Researcher: The starting design is a 75-residue minibinder: MTPEEIARARRTLAKLDDKQVDRMIEVAKKLDSDPAVQRRQVRKILKELEEESDNEEVNEITVDDGLPLAKFALQ

Its target is chloroplastic flavin mononucleotide hydrolase 1 from Arabidopsis thaliana: ASGSCCLGSSSGDEISRKRKLPILLFDVMDTIVRDPFYQDVPAFFGMPMKQLLECKHPMVWIEFEKGLIDEEELARNFFIDGRDFDLEGLKECMRSGYSYLDGMQELLQTLAADDFEIHAFTNYPIWYNIIEDKLKLSAYLSWTFCSCIAGKRKPDPEFYLEVVGHLGVEPCDCIFIDDRPTNVKCAIEIGMGGLCFENADSLAKDLSDLGINVSVPKL

How does the binder sit?

Modeller: The structures, and every verdict on binding, are computed rather than measured. In the binder's first helix, Ile6 meets target Pro58 and Met59, Arg10 hydrogen-bonds to the backbone of target Glu54, and Leu13 lies against target Lys50, Leu53 and Glu54. The second helix covers target Tyr38, Pro48, Met49 and Lys50, and the following loop reaches target Thr182 and Lys185. The binder's far end rests on target Leu53, Pro58, Ile62 and Arg180.

Researcher: Rate the binder replacements Asp17 to Ser and Ser33 to Ala as positive, negative or null for affinity.

Modeller: Slightly positive, by prediction, and both carry forward. Binder residue 17 still grazes target Lys50, and residue 33 still rests on target Thr182 and Lys185, so the contacts leave the gain unexplained.

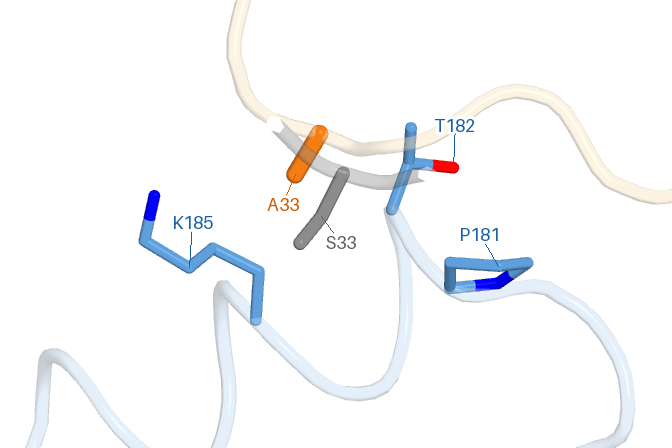
Binder Ser33 to Ala, with the old side chain gray, the new one orange, and target Pro181, Thr182 and Lys185 blue. Here and below, any dashes link polar atoms that lie close in one sampled model; the text goes by what most predictions agree on, which may be fewer bonds.

Researcher: Does Ala14 to Asp with Lys29 to Val disrupt association?

Modeller: Yes, predicted association falls far below the best design so far. Binder Asp14 puts a negative charge near target Glu54, while Val29 only brushes target Tyr38, which lysine lay against. Repulsion, lost packing or both could be responsible.

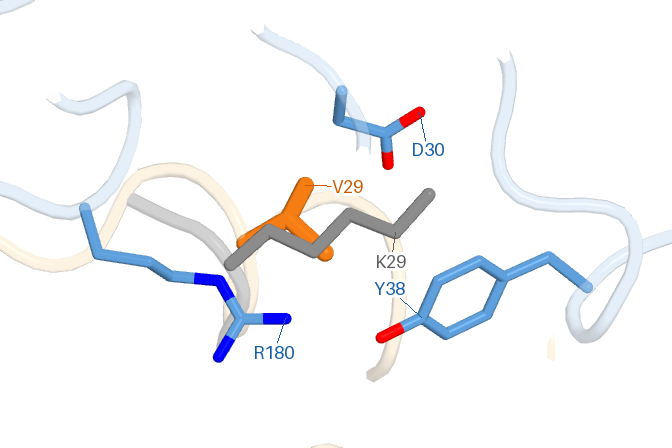
Binder Lys29 to Val, with target Asp30, Tyr38 and Arg180.

Researcher: Leu13 to Gln, Leu16 to Trp and Asp32 to Tyr: good idea or bad?

Modeller: Bad; predicted binding drops sharply, and the binder has no reliable placement. Making its Leu13 polar may spoil the packing around target Leu53, though either new aromatic could also contribute.

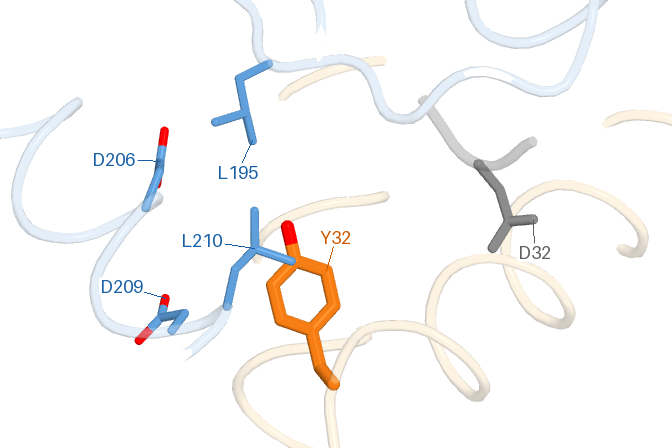
Binder Asp32 to Tyr, with the earlier binder superimposed and target Leu195, Asp206, Asp209 and Leu210 drawn.

Researcher: How do Ile25 to Val, Ile45 to Leu and Ala73 to Val rate?

Modeller: Slightly positive for expected affinity, and all are kept. Binder Val73 settles against target Leu53, which alanine hardly reached, a plausible hydrophobic gain that this variant doesn't isolate. Binder Val25 keeps target Tyr38 but gives up Met49, and residue 45 has no lasting target contact.

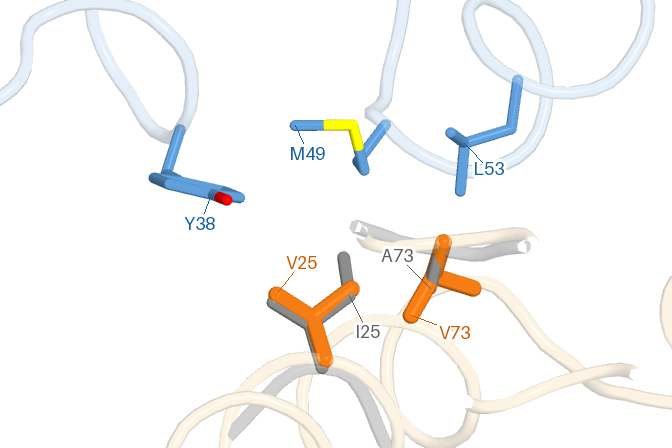
Binder Ile25 to Val and Ala73 to Val, with target Tyr38, Met49 and Leu53.

Researcher: Do Gln20 to Met, Leu49 to Phe and Glu51 to Arg disrupt association?

Modeller: No, modelled association improves slightly, making this the best design so far. None of these positions steadily touches the target before or after, so any effect is presumably indirect.

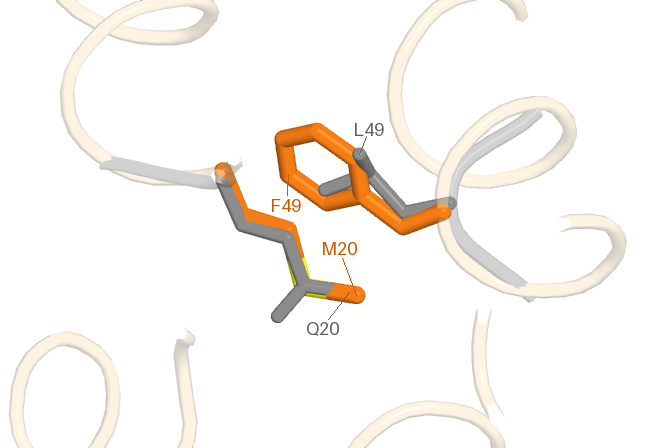
Binder Gln20 to Met and Leu49 to Phe, with no target residue close enough to draw.

Researcher: Asp18 to Glu, Val21 to Tyr and Lys29 to His: good or bad for binding?

Modeller: Bad, with a large predicted loss. Binder Glu18 stays on target Pro48, and Tyr21 spreads from target Lys50 onto Met49 and Leu53. Binder His29 keeps target Tyr38 but lacks the salt bridge that Lys29 by now makes with target Asp30. Binder Leu13 and Val25 also lose target Leu53 and Tyr38, respectively, so the new contacts may displace more useful ones.

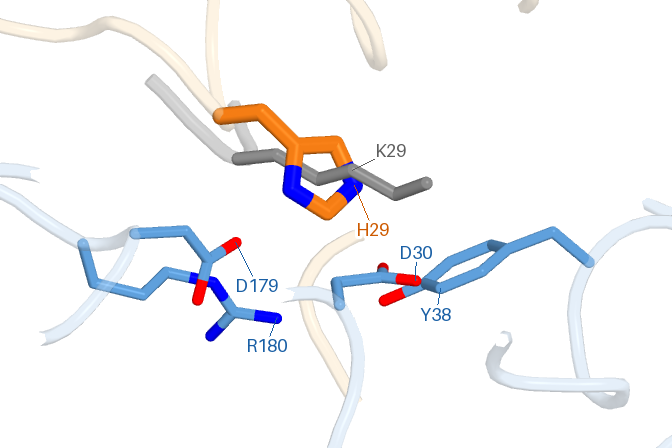
Binder Lys29 to His, with target Asp30, Tyr38, Asp179 and Arg180.

Researcher: Rate Arg10 to Tyr with Gln75 to His.

Modeller: Most likely null, by prediction, so neither is kept. Binder Tyr10 trades a hydrogen bond for packing on target Glu54. Binder His75 leaves target Lys56 and Ile62 to nestle among Phe37, Tyr38 and Trp61, forming new hydrogen bonds. The richer contacts bring no evident advantage.

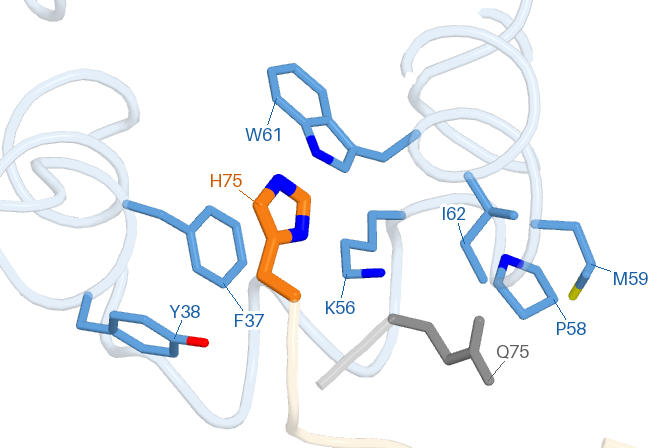
Binder Gln75 to His, with target Phe37, Tyr38, Lys56, Trp61 and Ile62.

Researcher: Does Asp34 to Glu with Glu60 to Asp disturb association?

Modeller: Yes, severely in the prediction, although both charges are preserved. The longer binder Glu34 leans onto target Lys185 and may displace binder Ala33, which loses both that lysine and target Thr182. Binder Lys29 also leaves target Tyr38. Binder residue 60 makes no steady contact, but aspartate could weaken its helix.

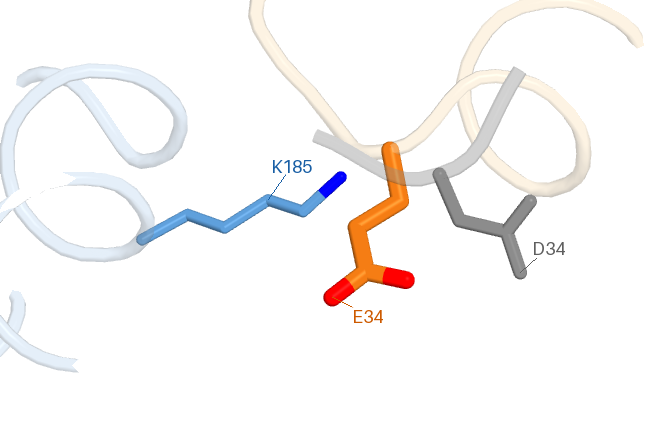
Binder Asp34 to Glu, with target Lys185.

Researcher: Is Leu13 to Glu with Phe72 to Thr a good idea?

Modeller: No, computed binding is far worse, with no dependable docked arrangement. Both original side chains lie against target Leu53, and the phenylalanine also covers target Pro58. Polar replacements probably suit this hydrophobic patch poorly.

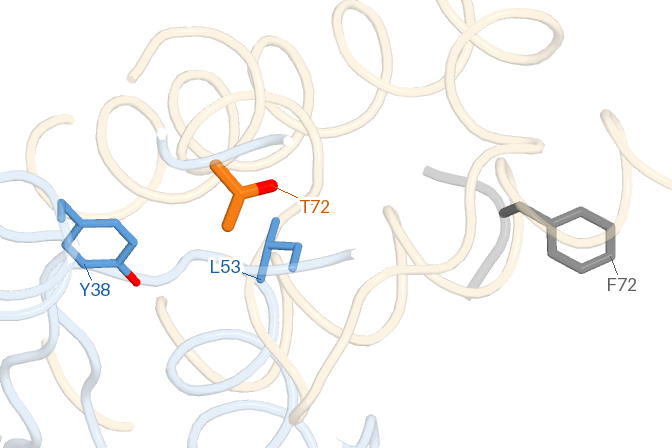
Binder Phe72 to Thr, with the earlier binder superimposed and target Tyr38 and Leu53 drawn.

Researcher: Positive, negative or null for Arg10 to Gln with Asp65 to Glu?

Modeller: Null for predicted affinity, and neither carries forward. Binder Gln10 loses the bond to target Glu54 and just skims Ile80, while binder Phe72 slips off target Pro58. Neither lost contact seems essential here. Binder residue 65 stays off the interface.

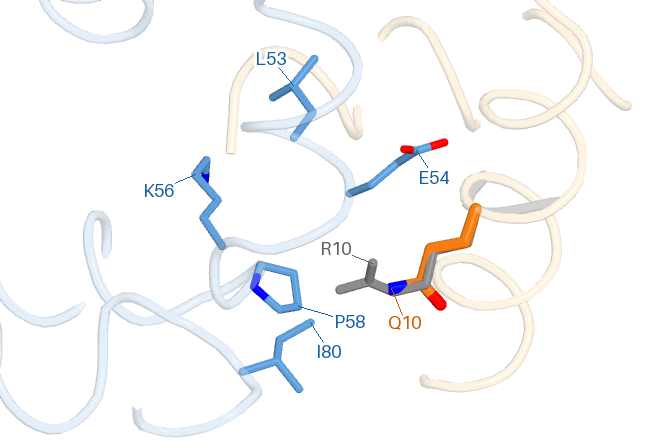
Binder Arg10 to Gln, with target Glu54, Pro58 and Ile80.

Researcher: Do Ile6 to Trp, Lys29 to Trp and Ala33 to Leu disrupt association?

Modeller: Yes, modelled association suffers greatly, and the binder's position becomes uncertain. The added bulk may not fit where the originals meet target Pro58, Tyr38 and Thr182, and tryptophan cannot form the salt bridge to target Asp30.

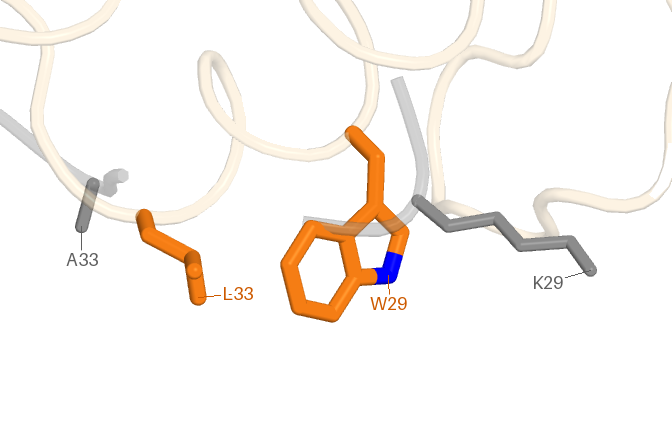
Binder Lys29 to Trp and Ala33 to Leu, with the earlier binder superimposed.

Researcher: Ser17 to Asn and Val73 to Leu: good idea or bad?

Modeller: Bad; expected binding drops. Binder residue 17 still grazes target Lys50 and residue 73 still meets target Leu53, so the contacts don't show why.

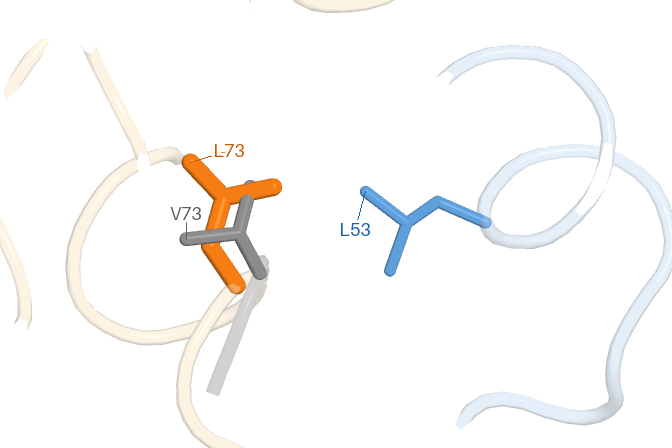
Binder Val73 to Leu, with target Leu53.

Researcher: Rate Lys19 to Glu with Ala33 to Ser.

Modeller: Null, as computed, so the best design so far stands. Binder Ser33 keeps the packing on target Thr182 and Lys185 and adds a backbone hydrogen bond to the latter, suggesting that either small residue fits. Binder residue 19 has no stable target partner.

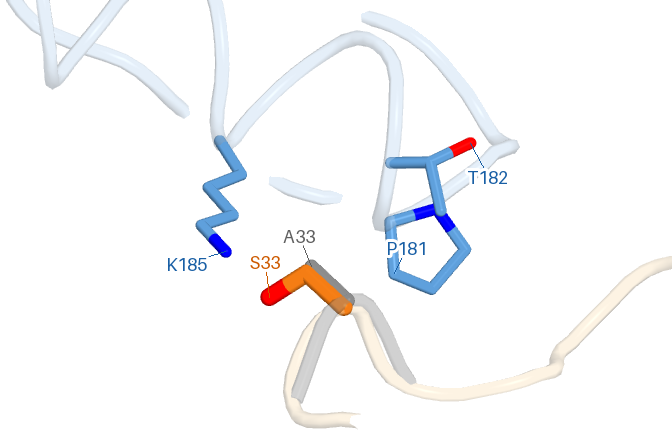
Binder Ala33 to Ser, with target Pro181, Thr182 and Lys185.

Researcher: Does Asn59 to Lys with Pro68 to Ile disrupt association?

Modeller: No, predicted association is slightly promoted, and both are kept. Neither position steadily contacts the target, before or after. Removing proline might stabilize the binder's fifth helix, which carries Phe72, Val73 and Leu74, but the two effects can't be separated.

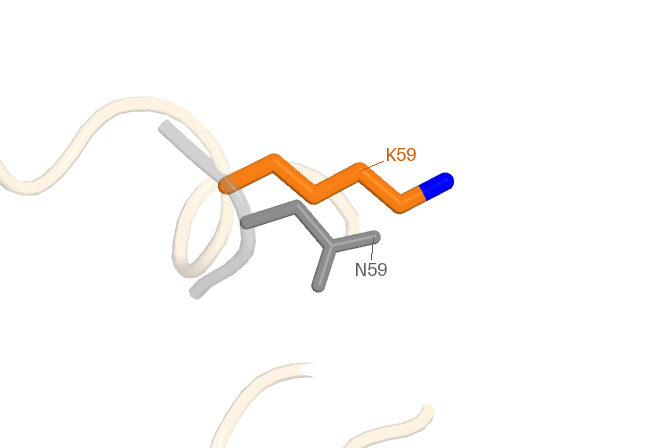
Binder Asn59 to Lys, with no target residue close enough to draw.

Researcher: Arg8 to Gln, Lys19 to Asp and Glu56 to Pro: good or bad?

Modeller: Neither, really. Modelled binding holds steady, and they are left out. All three stay off the interface, and a new salt bridge from binder Lys30 to target Asp179 brings no net gain.

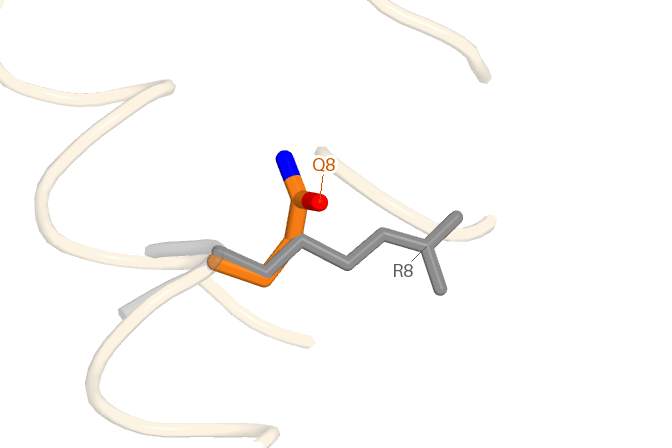
Binder Arg8 to Gln, with no target residue close enough to draw.

Researcher: How do Leu16 to Trp, Lys29 to Trp and Ala33 to Gln rate?

Modeller: Strongly negative for predicted affinity. Binder Trp16 retains the backbone bond to target Lys50. Binder Trp29 spreads over target Asp30, Tyr38, Asp179 and Arg180 and hydrogen-bonds to Asp179, but forfeits lysine's salt bridge. Binder residue 33 loses its backbone bond to target Lys185, and Val73 leaves target Leu53. These losses may outweigh the gains, which include salt bridges nearby.

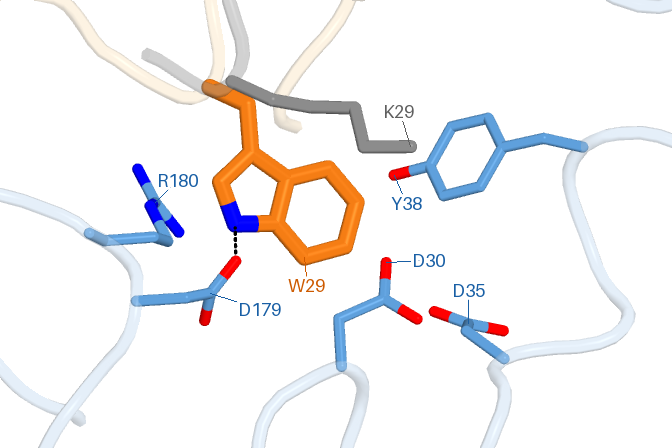
Binder Lys29 to Trp, with target Asp30, Tyr38, Asp179 and Arg180.

Researcher: Does Arg10 to Gln with Glu50 to Ala disrupt association?

Modeller: No, computed association is about the same, and neither is adopted. Binder Gln10 again swaps the bond to target Glu54 for a light touch on Ile80, suggesting that the arginine is dispensable. Binder residue 50 has no steady contact either way.

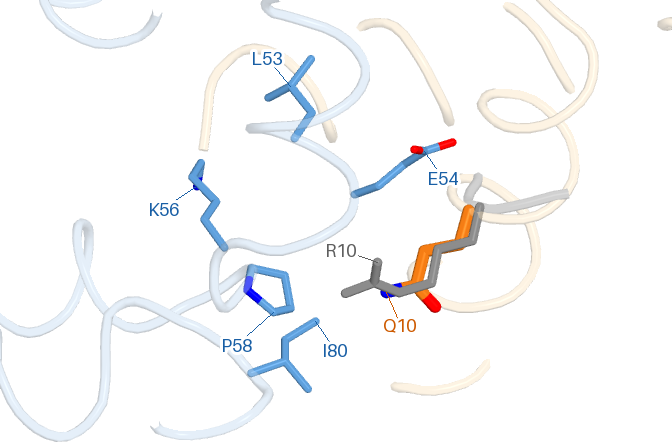
Binder Arg10 to Gln, with target Leu53, Glu54 and Ile80.

Researcher: Which design is best overall?

Modeller: The variant that adds Asn59 to Lys and Pro68 to Ile: MTPEEIARARRTLAKLSDKMVDRMVEVAKKLDADPAVQRRQVRKLLKEFERESDNEEVKEITVDDGLILAKFVLQ

It also carries Ser17, Met20, Val25, Ala33, Leu45, Phe49, Arg51 and Val73. The slight gains add up to far better predicted binding than the start, with a confidently modelled interface.

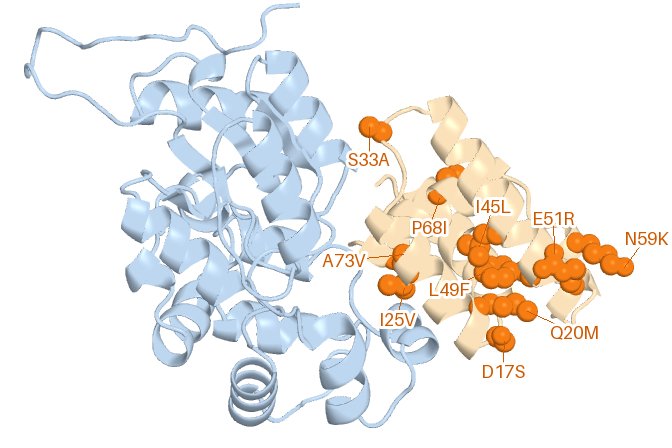
The final complex, with the target pale blue, the binder pale orange and side chains that differ from the start as orange spheres.

Researcher: What does this target want from a binder?

Modeller: The predictions favor hydrophobic cover for target Leu53 and Pro58, supplied by binder Ile6, Leu13, Phe72 and Val73. They favor binder Val25 and Lys29 against target Tyr38, with the lysine also pairing with target Asp30. Near target Thr182 and Lys185, they favor a small alanine or serine at binder position 33, followed by aspartate. Binder positions 10 and 75 appear tolerant, and replacements away from the interface can help.

They disfavor polar residues at binder positions 13 and 72, an acid at 14, extra bulk at 21, 33, 34 or 73, and replacing Lys29. Each of these preferences is an inference, since every variant changes several residues together.